Side-chain replacements in a nanobody against the isomerase mll1393

The target was the uncharacterized isomerase mll1393 from Mesorhizobium japonicum.

Target sequence: MQTRNYLLYDVFTTERLAGNPLAVVLDCKGLDTIAMQAIAREFNLSETVFVLPPDNPKHKNRIRIFTPDYEMPFAGHPTVGSAIALAELAGESGAGIFVLEENIGPVRCAVSRHDGAAFAEFDLAKLPEPLQLEADPQAIGAALGLAPHEIGFENHRVAFWSAGVPYVTIPVANLEAAGRIRLDNQAWSELAPRKSEWAFASPYVYCRETVNHESAFHVRMIVPGTPSYEDPATGSAAAAFAGAIMHFDAPTDGISQLWIEQGLEMGRPSRIRLELTVQGGKLASARIGGHAVKVADGKLFI

Starting nanobody, numbered sequentially along the chain: ELQLVESGGGLVQAGGSLTVSCAASGFTFNRYAMGWSRQAPGKERELVAGINQGGSTYYADTVKGRFTISRDNAKNTLYLQMNSLKPEDTAMYYCARDSYGKYDYPRFDWWGQGTQVTVSG

Predicted starting complex, target first:
């Protein structure tokens, strides 16, 4: 019988029992893909990370990222959470930069302390691009349980953006409207574009009004289904949303750092930091980052 | 309201062929990916074939080359043509629909009551 130590972290939060949870399984050399998939199914979290020795000795580690059902080439909160967990496990207290090897390729992670808590960020490999969507505010409103006049604010309109994973970005009038949304799966299925060969794109609902004064936007991301699932913090959606921000807000040249609050309605408050570097009125680079906090550790008997 | 009704199961000799079909109602058929799963006695249900709205298909390795999934959007009907049947193909066959496009790989959470396929010899 072999054992593996694991860590549980809550990602995109400074508070335990908030954010997006992550399991990090340590010392995974000798585990095959079938075993990793079974362990990820056992944890039944959005993702589970398996830590391996790096192929390149100059890199920190290789990680493999699994949902309960399949392996992913890359995912945002697993990258942030793993970077923080590995730095803390090594006893590192200061700022640092290292590379995590992921199936998509090497990912350069910056780890530091921010407001007294561990923080990590990484550059987007792919900047957001617009996708075609024929959107009718009346149909969008019906799918969300909102009136058509509650769809949009200022110059912001429904759009379709991708920085790898596409999302339908849906501006709503305010926090009250955002708090009332109820996804009608059938109505959504009649209007939704596909994010992939097999799946519909999910709605990413946002408004300018926020609960936390330091947040730039309040967001909700709901995966259609029976039952539907609301994600506490969605890094890939924040990456796509950067396109909407660039398009509608047109921030001035320079570096802007925006906090995006998510998960408040579903009971896991989260904050994602989006950094935009704008040059010549265009997005030159972007970073996704956030805090993470250790919740638990233990042993798997496998 | 949502209904998936399988038919066409039965007893067939090894090496034979059989087509099962699924009548769907209560949803806009052409907006969803559809599939077939099967469950043999004492075994877990397994996905055997899937087809998305655009006609792209998936087959489990155990049936690839022998089974063909197809759909008729005008008749709201899903088909599975099973050729070169083996005793190991004996199972209850379930018509399946995706959960509003939740998964970005072939996986289906809605099933009908199933139709029995028994392969003898």
């Amino acid at each position: 019988m072999q054992t593996r130590n694991y860590l549980l972290y809550d990602v995109f939060t400074t508070e335990r029992l908030a954010g997006n949870p992550l399991a990090v399984v340590l010392d995974c050399k000798g585990l095959d893909t079938i075993a990793m998939q079974a362990i990820a199914r056992e944890f039944n979290l959005s993702e589970t990370v398996f830590v391996l020795p790096p192929d390149n000795p100059k890199h920190k580690n290789r990680i493999r990222i699994f949902t309960p059902d399949y392996e992913m080439p890359f995912a945002g909160h697993p990258t942030v959470g793993s970077a923080i967990a590995l730095a803390e496990l090594a006893g590192e207290s200061g700022a640092g930069i290292f590379v995590l090897e992921e199936n998509i390729g090497p990912v350069r992670c910056a780890v530091s302390r921010h407001d007294g808590a561990a923080f990590a960020e990484f550059d987007l490999a792919k900047l957001p691009e617009p996708l075609q969507l024929e959107a009718d505010p009346q149909a969008i409103g019906a799918a969300l349980g909102l009136a058509p006049h509650e769809i949009g604010f200022e110059n912001h309109r429904v759009a379709f953006w991708s920085a790898g994973v596409p999302y339908v970005t849906i501006p709503v009038a305010n926090l009250e409207a955002a708090g009332r949304i109820r996804l009608d799966n059938q109505a959504w299925s009649e209007l939704a574009p596909r994010k992939s060969e097999w799946a519909f794109a999910s709605p990413y609902v946002y408004c300018r009004e926020t609960v936390n004064h330091e947040s730039a936007f309040h967001v909700r991301m709901i995966v259609p289904g029976t039952p539907s699932y609301e994600d506490p913090a969605t890094g890939s959606a924040a990456a796509a949303f950067a396109g909407a921000i660039m398009h509608f807000d047109a921030p001035t040249d320079g570096i802007s750092q925006l906090w995006i609050e998510q998960g408040l309605e579903m009971g896991r408050p989260s904050r994602i930091r989006l950094e935009l570097t704008v040059q010549g009125g265009k997005l030159a680079s972007a970073r996704i980052g956030g805090h993470a906090v250790k919740v638990a550790d233990g042993k798997l008997f496998i | 309201e949502l209904q998936l009704v399988e038919s066409g199961g039965g007893l067939v000799q090894a090496g034979g062929s059989l087509t099962v079909s699924c009548a769907a109602s209560g949803f806009t058929f052409n907006r969803y990916a559809m599939g077939w799963s099967r469950q043999a006695p004492g075994k877990e249900r397994e996905l055997v074939a899937g087809i998305n709205q655009g006609g792209s298909t998936y087959y489990a390795d155990t049936v690839k080359g022998r089974f063909t999934i197809s759909r008729d959007n005008a008749k709201n009907t899903l088909y599975l043509q099973m050729n070169s049947l083996k005793p190991e193909d004996t199972a209850m066959y379930y018509c399946a629909r995706d959960s509003y496009g939740k998964y970005d790989y072939p996986r289906f959470d809605w099933w009908g009551q199933g139709t029995q396929v028994t392969v003898s010899g």

All structures were generated by a model, and all effects on binding were calculated from them rather than measured.

The first candidate changed the nanobody's lysine 102 to methionine. In the CDR3 loop, Lys102 had only grazed the target's Ala199, Val223, Pro224, Gly225 and Pro227. Predicted affinity fell sharply, and the starting design remained the incumbent, the best so far. No reliable bound structure emerged, but the loss suggested that lysine's charged tip mattered despite its light contacts.

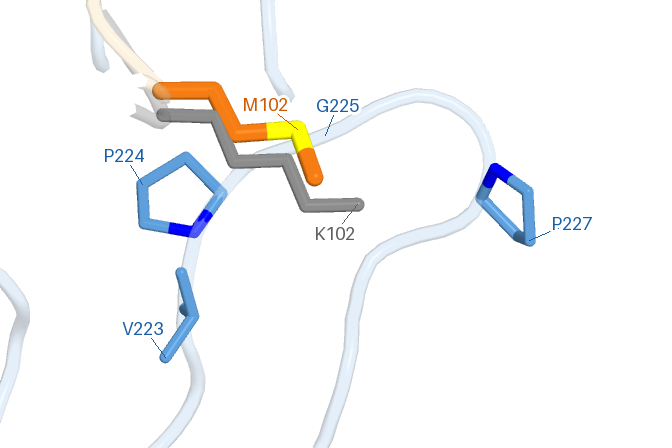
Lysine 102 to methionine, with the old side chain in gray, the new one in orange, and target residues Val223, Pro224, Gly225 and Pro227 in blue. Dashes in these pictures mark polar contacts in a single prediction; the description keeps to bonds found in a majority of the models.

Also in CDR3, the next replacement was tyrosine 100 to phenylalanine. Tyr100 had rested against the target's helical Asn185 and Gln186 and its loop residues Gly225 and Thr226. This candidate ranked lower than the incumbent, and its placement on the target was uncertain. Phenylalanine lacks only the hydroxyl, so that group probably suited these polar surroundings.

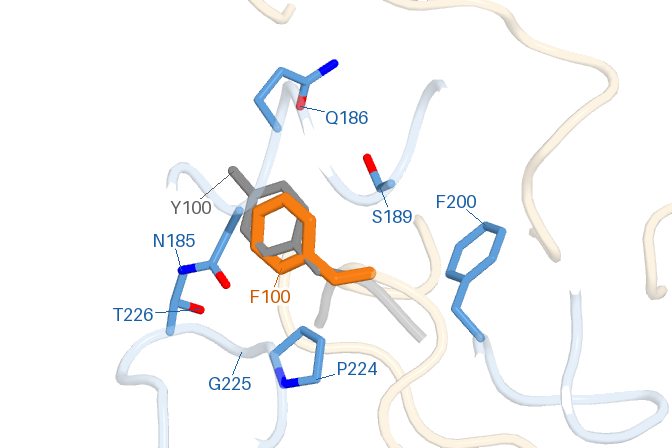
Tyrosine 100 to phenylalanine, with target residues including Asn185, Gln186, Gly225 and Thr226.

Another candidate took lysine 102 to tryptophan, where the lysine had lightly brushed the target loop around Pro224. The calculation strongly disfavored it and gave no dependable pose. The rigid indole may have been too bulky, although the simpler reading was that tryptophan, like methionine, removed a useful positive charge.

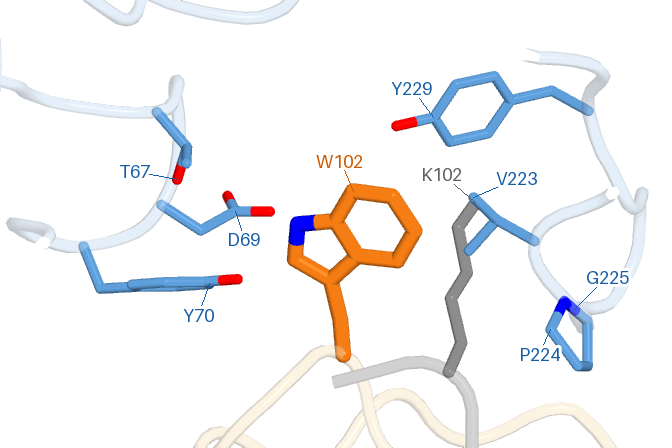
Lysine 102 to tryptophan, with target residues including Asp69, Tyr70, Val223, Pro224 and Tyr229.

The same loosely engaged position was then changed from lysine 102 to arginine. Predicted affinity rose, and this candidate became the incumbent. Arg102 lay against the target's Val223 and Pro224 and hydrogen-bonded to the backbone of Pro227. Elsewhere, the nanobody's Arg31 gained a bond to the backbone of target Glu190, while its Ser99 lost one to that of target Thr226. Arginine keeps the charge and spreads it over a broad hydrogen-bonding group, which probably reached the loop's carbonyls more easily.

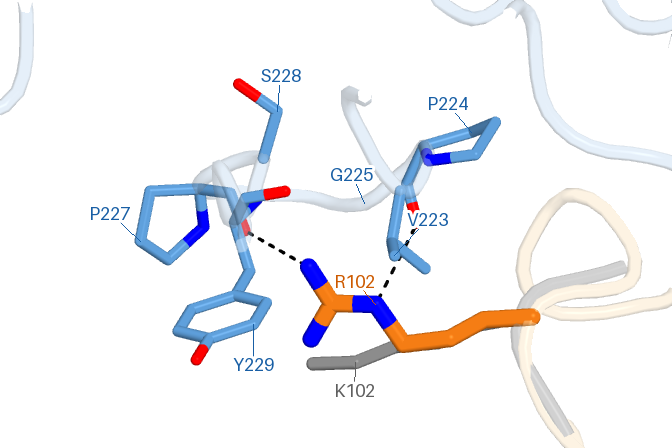
Lysine 102 to arginine, with target residues including Val223, Pro224 and Pro227.

In CDR1, the next candidate changed threonine 28 to lysine. Thr28 had hydrogen-bonded to the target's Glu190 through both backbone and side chain. The ranking hardly moved, so threonine stayed. Lys28 leaned on Glu190 without forming a salt bridge. Among other shifts, the nanobody's Asn52 gained a bond to target Glu197, its Gln53 lost one to target Arg194, and its Arg31 came near that same positive charge. Gains and losses apparently cancelled.

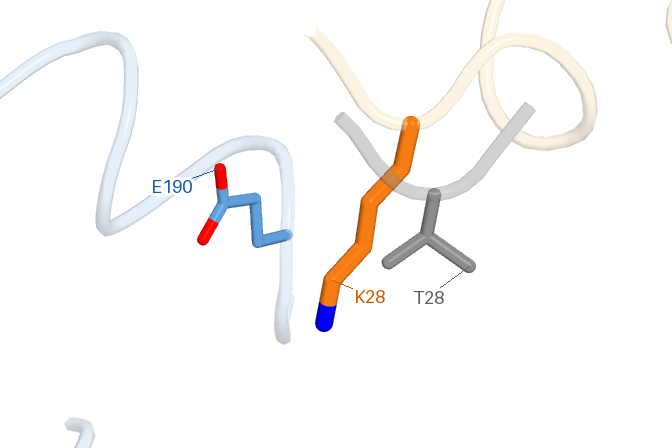
Threonine 28 to lysine, with target residue Glu190.

Back in CDR3 came serine 99 to asparagine. In the incumbent, Ser99 had no lasting contact with the target. This candidate was far superior by the score, and the replacement was carried forward. Asn99 settled against the target's Gly225 and hydrogen-bonded to the backbone of Thr226. The longer amide probably spanned a gap that serine bridged only unreliably, outweighing the contacts lost between nanobody Arg31 and target Glu190 and between nanobody Tyr100 and target Thr226.

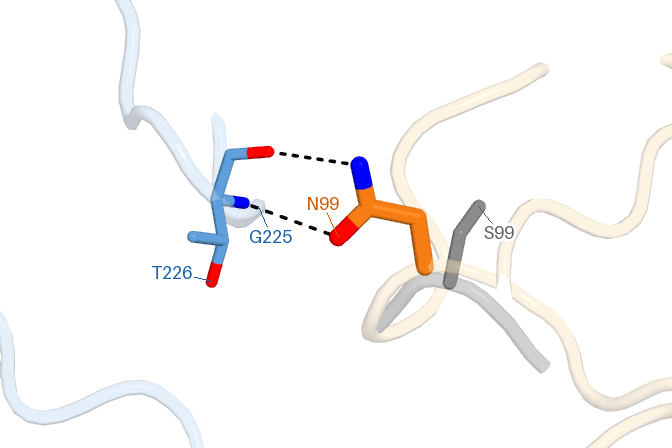
Serine 99 to asparagine, with target residues Gly225 and Thr226.

The following replacement was glycine 101 to valine, at a CDR3 residue that had shared a backbone-to-backbone hydrogen bond with the target's Phe200. It ranked far lower than the incumbent and could not be placed with confidence. Such a close approach of main chains may have left no room for a branched side chain, or required a bend that glycine adopts more readily.

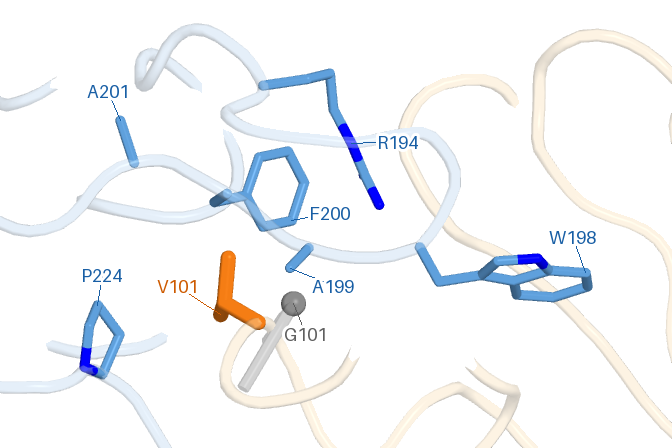
Glycine 101 to valine, with target residues including Trp198, Ala199, Phe200 and Pro224.

Further along CDR3, a candidate changed tyrosine 105 to histidine. Tyr105 had hydrogen-bonded to the target's Asp69 and pressed against both Asp69 and Tyr70. Predicted affinity fell steeply, and the tyrosine was kept. Without a trustworthy structure the cause was uncertain, but the smaller, more polar ring may have offered Tyr70 too little nonpolar surface.

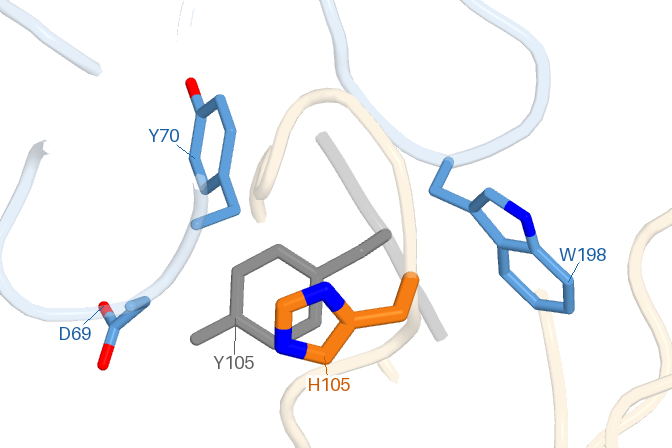
Tyrosine 105 to histidine, with target residues Asp69, Tyr70 and Trp198.

One candidate combined tyrosine 100 to glutamine with tryptophan 110 to histidine, both in CDR3. Tyr100 had lain against the target's Asn185, Gln186 and Gly225, while Trp110 had just skimmed Thr226. The pair was heavily disfavored by the calculation and was dropped, with no convincing pose to inspect. Losing the tyrosine was a plausible cause, given the phenylalanine result, but the two effects could not be separated.

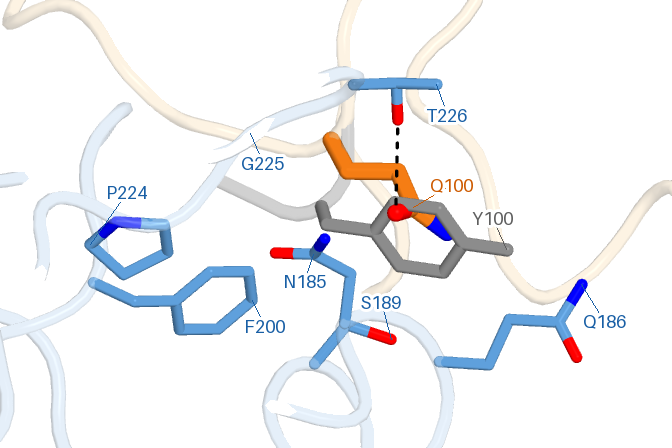
Tyrosine 100 to glutamine, with target residues including Asn185, Gln186, Gly225 and Thr226.

Another pairing joined glutamine 53 to serine, in CDR2, with tryptophan 110 to tyrosine. Gln53 had rested on the target's Arg194 and hydrogen-bonded to it, and Trp110 had made only glancing contact with target Thr226. This candidate ranked higher and took over as the incumbent. Ser53 kept the bond to Arg194, and Tyr110 formed one to Thr226. The nanobody's Arg31, Asn52 and Tyr100 also gained contacts with the target's Phe200, Glu197 and Thr226, respectively. Well-placed hydroxyls may have helped, though neither replacement could be credited alone.

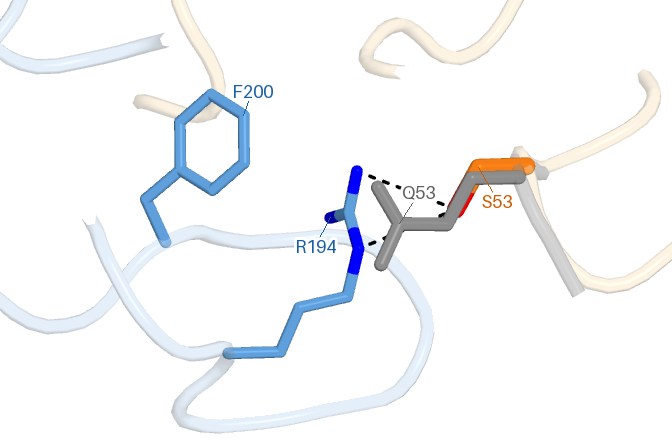
Glutamine 53 to serine, with target residues Arg194 and Phe200.

Next door in CDR2, a candidate changed asparagine 52 to aspartate. Asn52 had hydrogen-bonded to the backbone and side chain of the target's Glu197 and nestled against Glu197 and Trp198. The result was far inferior by the score and was set aside. No reliable complex was obtained, but the likely problem was that aspartate removed a hydrogen-bond donor and put a negative charge beside the glutamate.

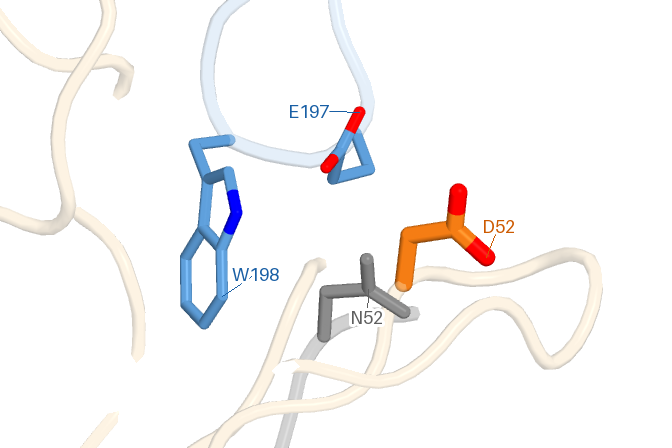
Asparagine 52 to aspartate, with target residues Glu197 and Trp198.

Asparagine 52 to threonine altered the same contact with the target's Glu197 and Trp198. Predicted affinity was essentially unchanged, and the incumbent stood. Thr52 still touched both residues but made no hydrogen bond to Glu197, and the neighboring Ser53 lost its bond to target Arg194. New packing, of nanobody Thr28 on target Glu190 and nanobody Phe108 on target Trp198, may have made up the difference.

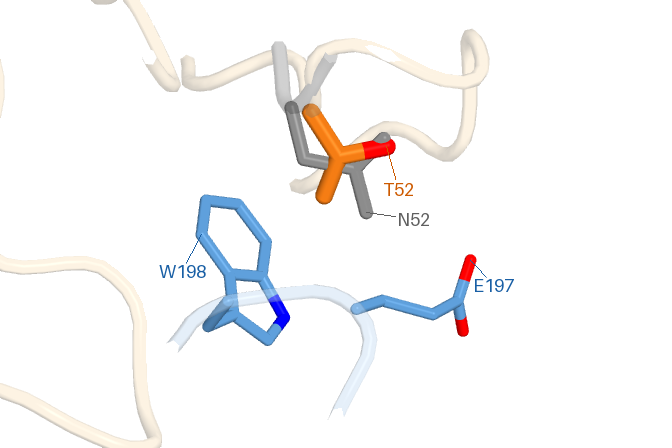
Asparagine 52 to threonine, with target residues Glu197 and Trp198.

A further candidate took tyrosine 105 to leucine, replacing the ring that had bonded to the target's Asp69 and lain against Asp69 and Tyr70. It ranked about level with the incumbent and was not adopted. Leu105 retained only the contact with Tyr70. Elsewhere the nanobody gained packing through Thr28 and Asp104, while its Asn52 and Ser56 lost bonds to target Glu197. Set beside the histidine result, this suggested that nonpolar packing mattered more here than the bond to Asp69.

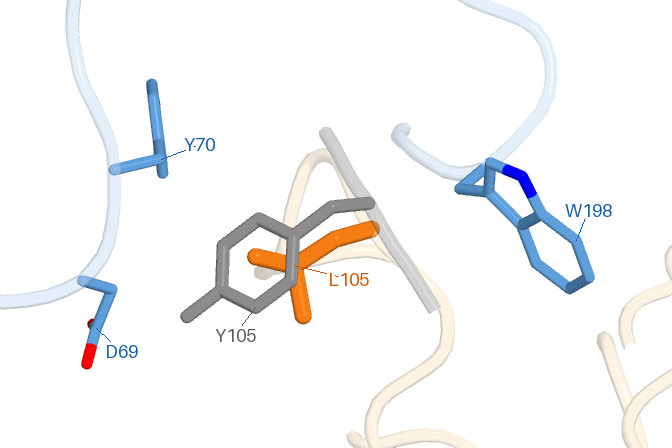
Tyrosine 105 to leucine, with target residues Asp69, Tyr70 and Trp198.

The next replacement was asparagine 52 to serine, again where the amide had bonded to the target's Glu197 and sat against Trp198. The calculation favored it, making it the incumbent. Ser52 stayed against both residues and bonded to the side chain of Glu197, though no longer to its backbone, and the nanobody's Asp104 gained contact with target Lys195. A small, neutral donor seemed to fit well, perhaps because it could aim its hydroxyl more freely than branched threonine.

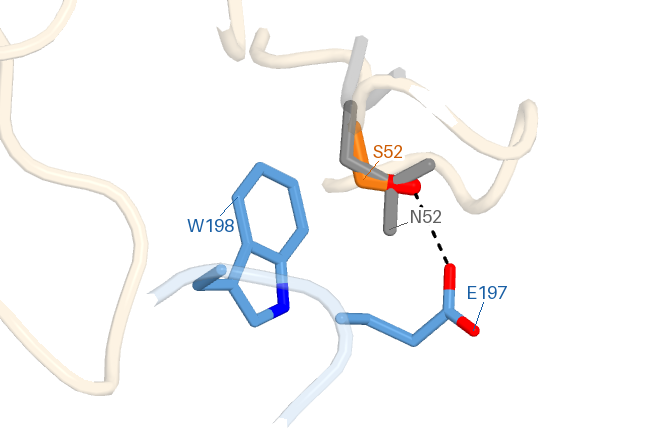
Asparagine 52 to serine, with target residues Glu197 and Trp198.

That candidate was the best overall. It carried Ser52, Ser53, Asn99, Arg102 and Tyr110, ranked far higher than the starting nanobody, and had a confidently predicted interface.

Final sequence: ELQLVESGGGLVQAGGSLTVSCAASGFTFNRYAMGWSRQAPGKERELVAGISSGGSTYYADTVKGRFTISRDNAKNTLYLQMNSLKPEDTAMYYCARDNYGRYDYPRFDYWGQGTQVTVSG

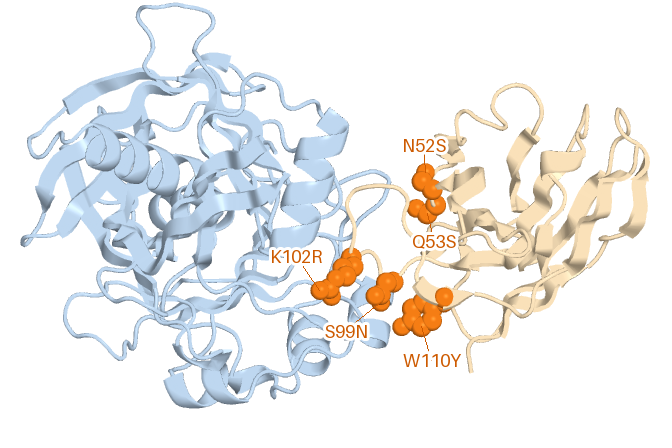
The whole final complex, with the target in pale blue, the nanobody in pale orange, and the side chains that differ from the start as orange spheres.

Taken together, the predictions favored a binder whose CDR3 offered hydrogen bonds to the target's backbone from Pro224 to Pro227. Asparagine at binder position 99 gave the largest gain, and arginine improved on lysine at 102. Between them, the calculation preferred tyrosine at 100 and glycine at 101, whose backbone paired with target Phe200. Position 105 appeared to need a sizeable nonpolar surface against target Tyr70, from either tyrosine or leucine.

In CDR2, the predictions favored a small, neutral donor at 52, facing target Glu197. Serine at 53 and CDR3's tyrosine at 110 were favored as a pair, while position 28 accepted threonine or lysine. In the modelled complex, the binder's Ala33, Tyr58 and Pro106 also surrounded target Trp198, and its Arg107 formed a salt bridge with target Asp69, although these positions were never varied. The changes to avoid, by these predictions, were a negative charge at 52, an uncharged hydrophobic residue at 102, added bulk at 101, histidine at 105 and loss of the tyrosine hydroxyl at 100.